Substitutions in a minibinder against adenosylcobinamide kinase

The starting design was a helical minibinder of 69 residues, modelled with its second and fourth helices against adenosylcobinamide kinase from Peptostreptococcus. All structures and binding effects here were computed, and none was measured.

Target: MGEIIFVSGGISSGKSDFAERLCNNKKEKTLYIATSVPFDSEMKEKKRKHLEKRASKNWDILERYKDLYKVVKEIDKKYDIVLLDCLTMMVSNLIFHEEHDFDAKDIKESNKKAKMVKEEFEKLIDEIKKTNTSFVIVTNEIGLGGISENRLTRFFSQLCGEINQLFAAISNEAYLVVSGIAIKIK

Starting design: SPENDRRARKMREAIRKLREEGKLSARVIYKYAIKAVAFGLSEDQQAEVAEPLEGPDYELFEFLSAAFQ

The predicted pose of the binder on its target:
Amino acid sequence: MGEIIFVSGGISSGKSDFAERLCNNKKEKTLYIATSVPFDSEMKEKKRKHLEKRASKNWDILERYKDLYKVVKEIDKKYDIVLLDCLTMMVSNLIFHEEHDFDAKDIKESNKKAKMVKEEFEKLIDEIKKTNTSFVIVTNEIGLGGISENRLTRFFSQLCGEINQLFAAISNEAYLVVSGIAIKIK
Amino acid sequence: SPENDRRARKMREAIRKLREEGKLSARVIYKYAIKAVAFGLSEDQQAEVAEPLEGPDYELFEFLSAAFQ
Repeated sequence: MGEIIFVSGGISSGKSDFAERLCNNKKEKTLYIATSVPFDSEMKEKKRKHLEKRASKNWDILERYKDLYKVVKEIDKKYDIVLLDCLTMMVSNLIFHEEHDFDAKDIKESNKKAKMVKEEFEKLIDEIKKTNTSFVIVTNEIGLGGISENRLTRFFSQLCGEINQLFAAISNEAYLVVSGIAIKIK
Repeated sequence: SPENDRRARKMREAIRKLREEGKLSARVIYKYAIKAVAFGLSEDQQAEVAEPLEGPDYELFEFLSAAFQ
């Protein structure tokens, strides 16, 4: 099994730059997984320019946020390192992009949605553990920003926290990035 | 930047139109929050984008835009 490195941080923390430096190896094949979903032409062009920057590092790119567990075996055949950017965006897309009329006030619907999202990530973890590929996993520390009265934001924050705990628990190393400085916490 | 000022105004007007048409949803707010972050809009520019939003919709925009900076 390859290494699993968990990288978390807040607003403008430098977490992505730190994670990229962990993947900077000329002899190893890196896959960059971009989890954002551009919704108009202006955002698509912005993302294209961002991804061109990654191509200059000779990294392959996969644009995906859903059903990642289904492709982990093929990734393991081709790549030494994966940079997954990021868990928070995956959670948000699974909640907001997939089902936009979801009502957080309904406890049964909220619990069902949370279970479905957690199962998606548990399947991903199960597949990652079967690989020789190293994974650098980027996420946000949303809880450090306080607690909202909005039920939807609380639901999102709690679920993100739970997913972060799942990945931190299986990681070999974990870092908190603050003001561009990485602090090893595991 | 002048480009981001124009971008913020266009986003504000798009949100206002969607509100008037009764088409605001959490997904719409999420999309515009993500766009505001992607282009590095300042706090003042983000406030301009969110100007048509009220109550929980405004709070969701602020939360999501902060979460993804």

The binder's second helix ran from target Phe96 to target Asp40 and Glu42, while its fourth lay against target Met89, Leu152 and Phe156. Each variant carried substitutions in the binder and was compared with the template, the best design up to that point.

The first variant, p.Tyr30Phe with p.Ala66Leu, left computed binding about level. Without its hydroxyl, the second-helix ring lost its hydrogen bonds to target Ser92 and Asn93 but still packed against them and Phe96, suggesting those bonds were dispensable. Binder Leu66 only grazed target Ile11.

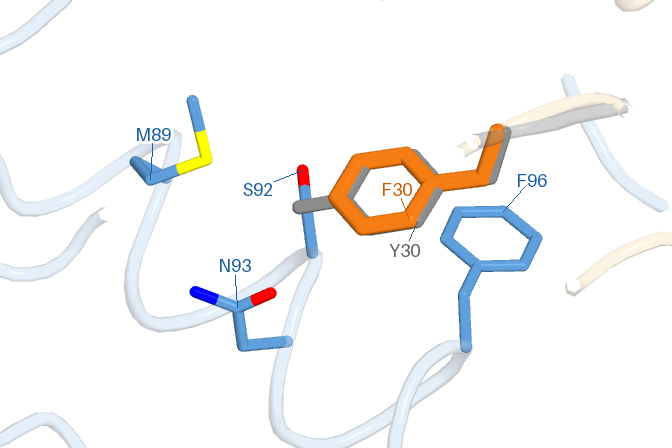
p.Tyr30Phe beside target Ser92, Asn93 and Phe96, with the old side chain gray, the new orange and target residues blue. These views use one predicted model apiece and draw its polar contacts as dashes; the description keeps to bonds found in a majority of the models.

Combining p.Ala38Glu, p.Leu60Phe and p.Phe68Leu made little predicted difference. In the fourth helix, Phe60 kept the contacts with target Phe96 and Leu152, while the smaller Leu68 loosened from target Thr88, Met89, Ser92 and Phe156. Binder Glu38 made only glancing contacts.

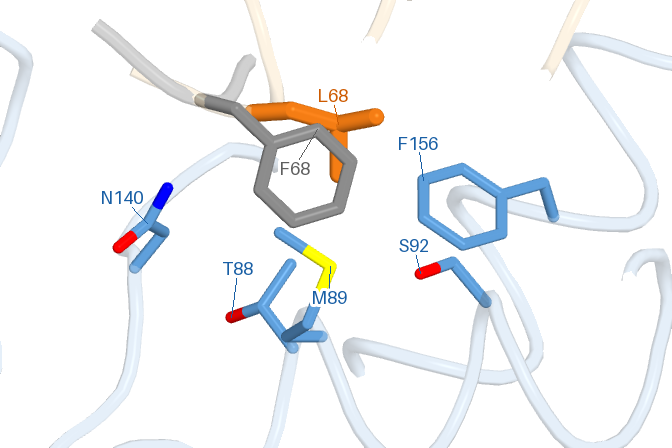
p.Phe68Leu with target Thr88, Met89, Ser92 and Phe156.

With p.Glu54Gly and p.Phe63Ala, computed binding stayed much the same. Binder loop position 54 had no stable contact either way, but Ala63 gave up the ring's packing on target Ile142, Thr153 and Phe156. New contacts, including a hydrogen bond from binder Glu59 to target Ser148, may have compensated.

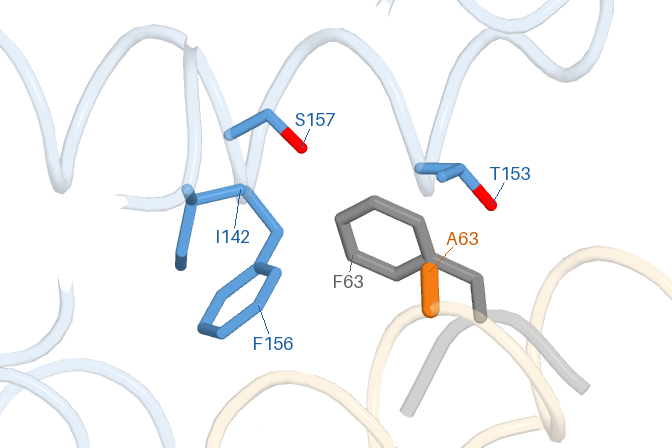
p.Phe63Ala with target Ile142, Thr153 and Phe156.

The pair p.Glu59Arg and p.Phe63Met was predicted to impair binding. Binder Met63 retained target Thr153 and Phe156 but lost Ile142, and Arg59 merely brushed the surface. Since alanine at 63 had been tolerated, the charge reversal at 59 may have mattered.

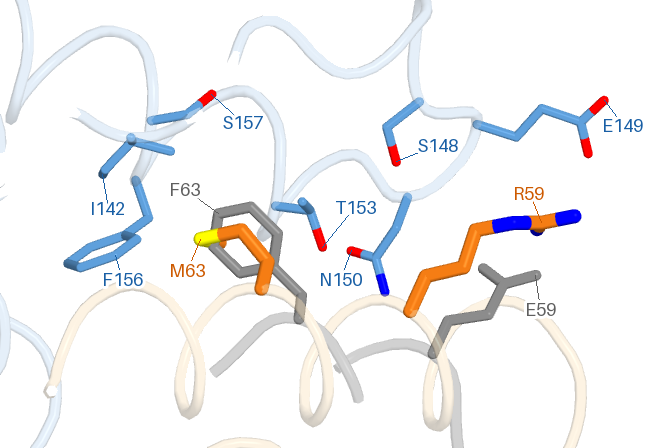
p.Phe63Met and p.Glu59Arg near target Ile142, Ser148, Thr153 and Phe156.

Computed binding went down with p.Glu59Asn and p.Phe63Ile. The branched Ile63 packed only on target Thr153, and Asn59 hardly reached the target. The binder's acid at 59 was again gone, though its effect was not isolated.

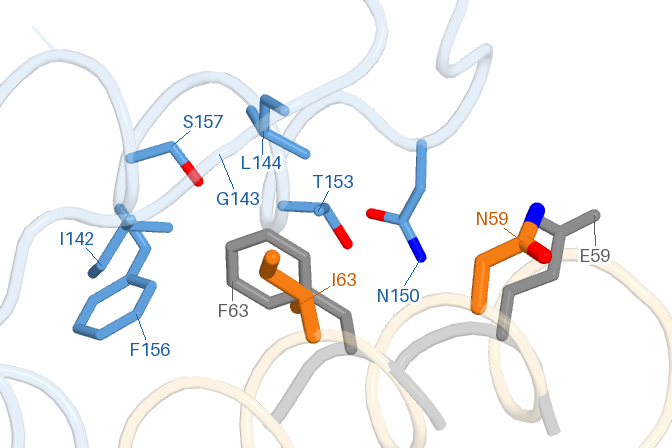
p.Phe63Ile and p.Glu59Asn near target Asn150, Thr153 and Phe156.

A variant with p.Arg27Glu, p.Ile34Leu and p.Glu59Gln was a poorer predicted binder. In the second helix, Glu27 traded a hydrogen bond to the backbone of target His97 for one to His100, and Leu34 packed on target Met43 and Met89. Binder Gln59 met target Asn150. Despite these additions, contacts slipped elsewhere, including binder Leu60 on target Phe96.

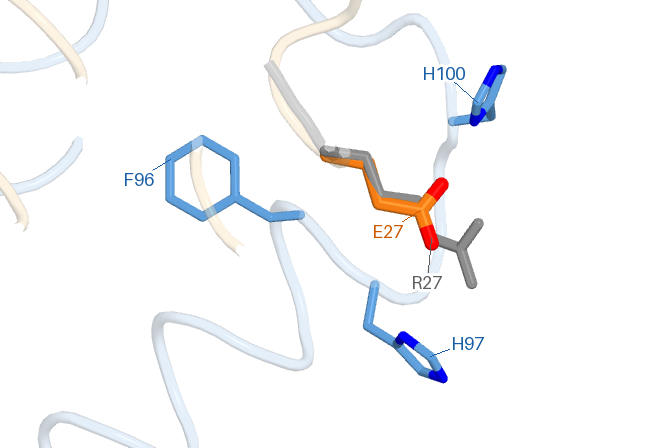
p.Arg27Glu with target Phe96, His97 and His100.

Together, p.Arg7Glu, p.Tyr32His and p.Gln69Phe were expected to hurt. The first helix's salt bridge to target Glu42 became a probably repulsive pairing of acids, and binder His32 lost the tyrosine's contact with target Phe39. The terminal Phe69 added packing on target Ser12 alongside Ile11, apparently too little to compensate.

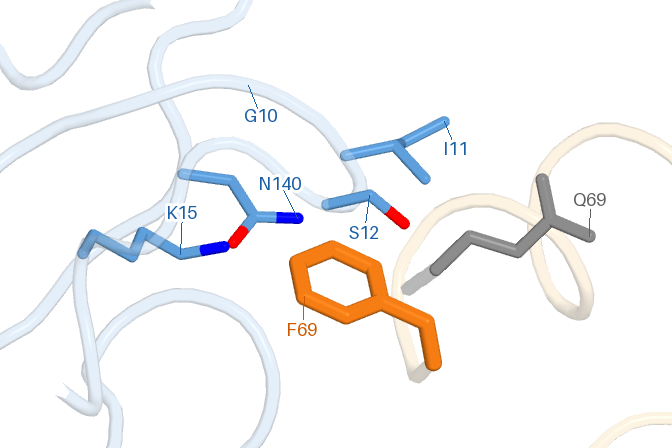
p.Gln69Phe with target Ile11 and Ser12.

The substitutions p.Tyr30Leu, p.Glu59Leu and p.Phe63Thr lowered computed binding. Binder Leu30 still packed on target Ser92 and Phe96 but could not hydrogen-bond, Leu59 made only faint contacts, and Thr63 held only target Thr153. Binder Leu60 and Leu64 also lost target Phe96, thinning the hydrophobic cover.

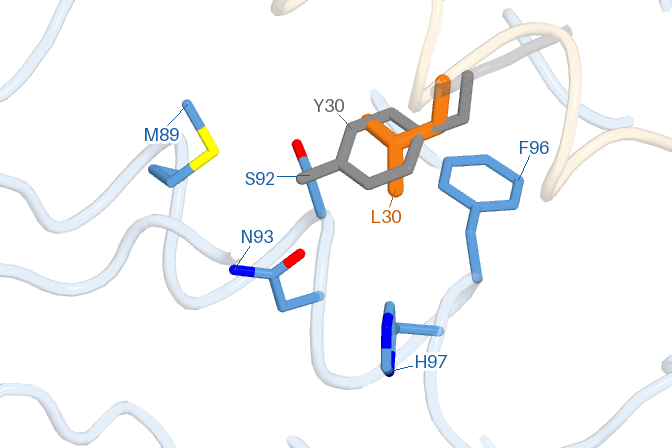
p.Tyr30Leu with target Ser92, Asn93 and Phe96.

With p.Tyr30Val and p.Lys35Thr, computed binding fell sharply. The binder could not be placed reliably, so no new contacts could be read. Both replacements were short and beta-branched, shapes that helices disfavor, and threonine could not reproduce the lysine's salt bridges to target Asp40 and Glu42.

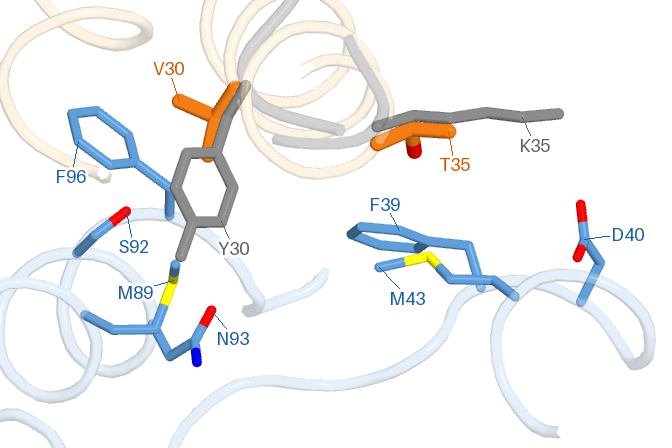
p.Tyr30Val and p.Lys35Thr with target Asp40, Met43, Ser92 and Phe96.

The combination of p.Ser25Leu, p.Pro56Leu and p.Phe63Gln gave a poorer predicted binder. Binder Leu25, in a loop, stayed peripheral, and Leu56 kept its backbone hydrogen bond to target Asn150. Polar Gln63 packed only on target Thr153, and binder Arg27 let go of target Phe96 and His97, which may have contributed.

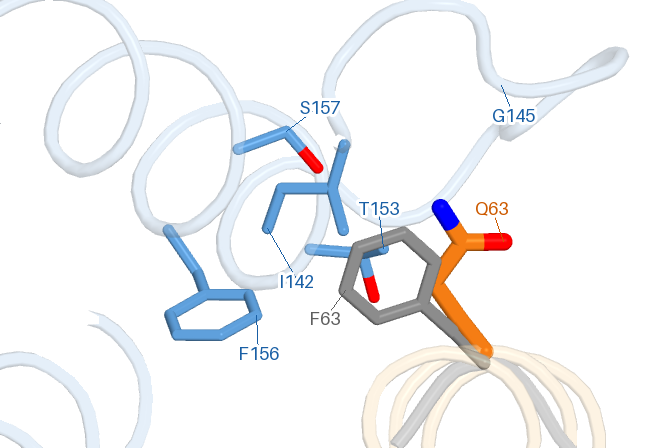
p.Phe63Gln with target Ile142, Thr153 and Phe156.

Introducing p.Tyr30His and p.Ile34Met was predicted to improve binding. Binder His30 hydrogen-bonded to target Ser92 and packed on Ser92, Asn93 and Phe96, a compact polar ring plausibly suiting this partly polar patch. Flexible Met34 settled on target Met89, which isoleucine had only skimmed. Their separate effects were unknown, and both were carried into the new template.

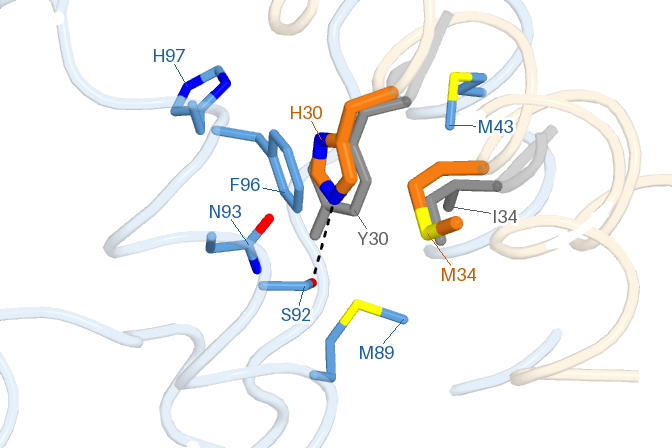
p.Tyr30His and p.Ile34Met with target Met89, Ser92, Asn93 and Phe96.

Computed binding went up with p.Leu60Phe, p.Ala66Glu and p.Phe68Leu. The larger binder Phe60 reached target Thr153 as well as Phe96 and Leu152. Binder Leu68 kept target Thr88 and Met89, Gln69 gained a backbone hydrogen bond to target Asn140, and Glu66 had no lasting contact. The same changes at 60 and 68 had earlier been part of a neutral variant, so context seemed to matter. All three joined the template.

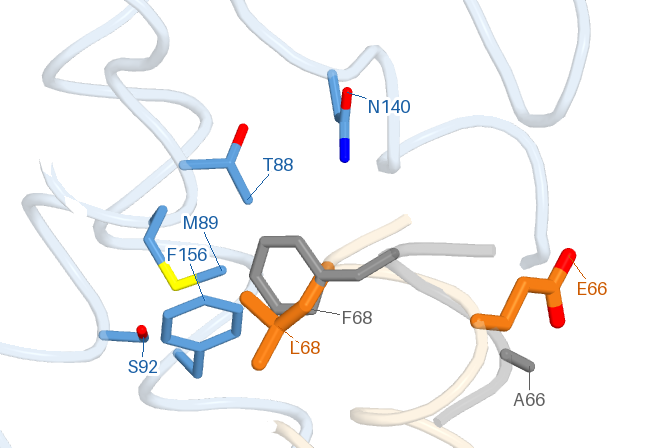
p.Phe68Leu and p.Ala66Glu near target Thr88, Met89 and Asn140.

The variant carrying p.Pro56Glu and p.Gln69Glu was expected to hurt binding. Binder Glu56 preserved the backbone bond to target Asn150, whereas Glu69 kept target Ile11 but lost the bond to Asn140. That loss, or extra negative charge facing a target with nearby acids, might explain the decline.

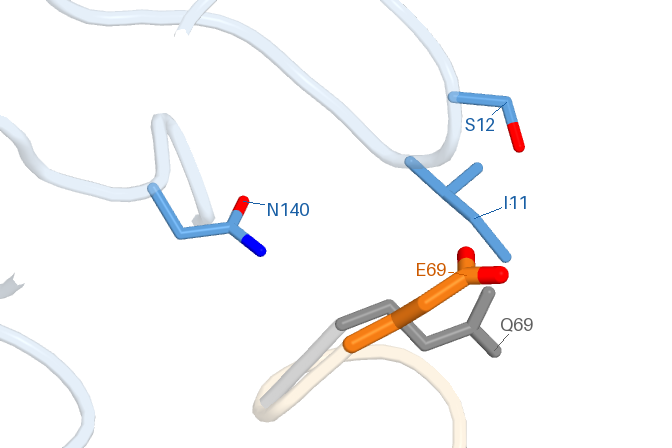
p.Gln69Glu with target Ile11, Ser12 and Asn140.

Pairing p.Lys35Gln with p.Phe39Val was predicted to impair binding severely. Neutral Gln35 retained its packing on target Phe39 and Met43 but lost the salt bridges to Asp40 and Glu42. The smaller binder Val39 also lost target Glu42, so both changes loosened the same acidic patch.

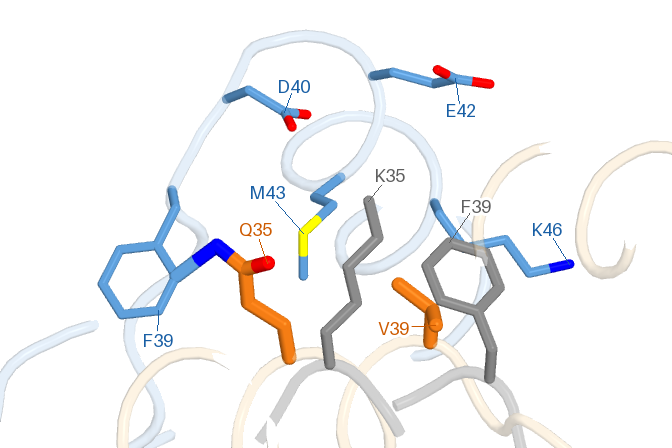
p.Lys35Gln and p.Phe39Val with target Phe39, Asp40, Glu42, Met43 and Lys46.

A much poorer predicted binder came from p.Ala26Ser, p.Phe63Tyr and p.Leu68Ala. Binder Ser26 and Tyr63 added hydrogen bonds to the target backbone at Phe102 and Ile142, respectively. However, Ala68 lost target Thr88, binder Gln69 lost its bond to target Asn140, and binder Tyr32 and Lys35 left target Phe39. These losses apparently outweighed the new bonds.

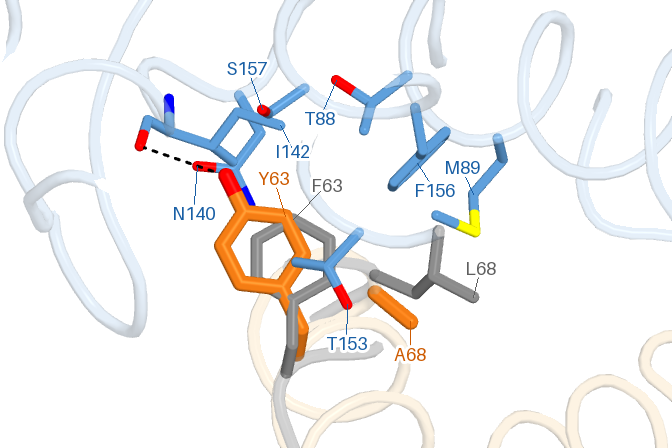
p.Phe63Tyr and p.Leu68Ala with target Thr88, Met89, Ile142 and Phe156.

Computed binding dropped steeply with p.Tyr32Arg, p.Phe39Ala and p.Phe63Tyr. Binder Arg32 lost target Phe39, Ala39 scarcely reached target Met43 and Lys46, and Lys35 lost its salt bridge to target Glu42. Binder Tyr63 added packing on target Ile142, which pointed toward the second helix as the cause, although tyrosine at 63 was never tried alone.

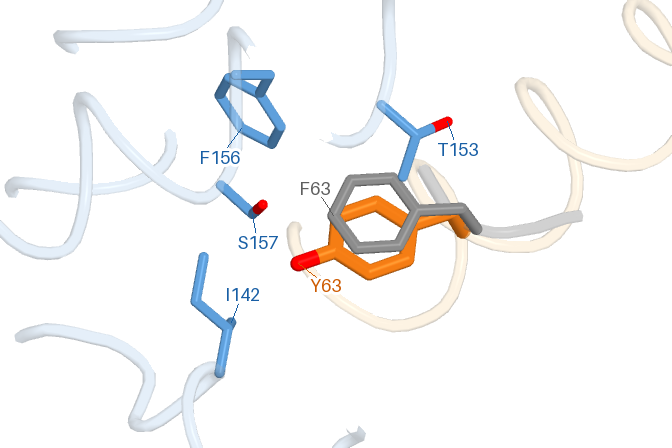
p.Phe63Tyr with target Ile142, Thr153 and Phe156.

The best design overall carried p.Tyr30His, p.Ile34Met, p.Leu60Phe, p.Ala66Glu and p.Phe68Leu. It was a far better predicted binder than the start, with a confidently modelled interface.

Final design: SPENDRRARKMREAIRKLREEGKLSARVIHKYAMKAVAFGLSEDQQAEVAEPLEGPDYEFFEFLSEALQ

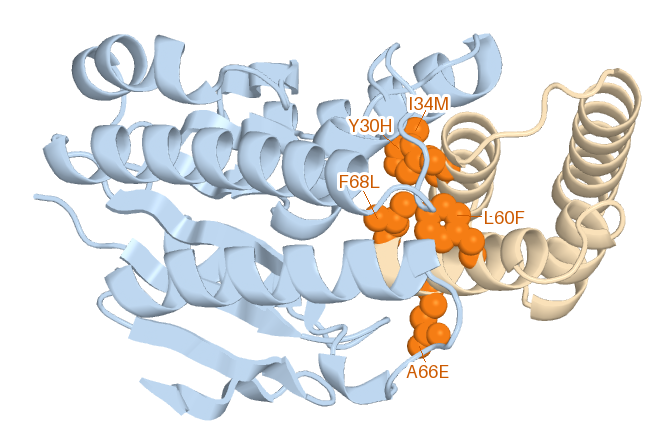
The final complex, with the target pale blue, the binder pale orange and side chains that differ from the start as orange spheres.

The predictions favored positive binder residues, Arg7 and Lys35, facing the target's Asp40 and Glu42 patch, supported by aromatic rings at binder 32 and 39 against target Phe39 and Met43, respectively. They also favored binder His30 at target Ser92 and Phe96, together with Met34 on target Met89. In the fourth helix, the preferred set was Phe60 over target Phe96 and Leu152 and Leu68 on target Thr88 and Met89, accompanied by Glu66. Binder Phe63 remained against target Phe156, though one variant tolerated alanine there.

Because substitutions came in groups, the warnings applied to combinations. The predictions disfavored every variant that removed binder Lys35, shrank binder Phe39, replaced Tyr32 or Glu59, put an acid at 7 or introduced tyrosine at 63. Extra contacts alone were no assurance of better predicted binding when established salt bridges and hydrophobic packing were lost.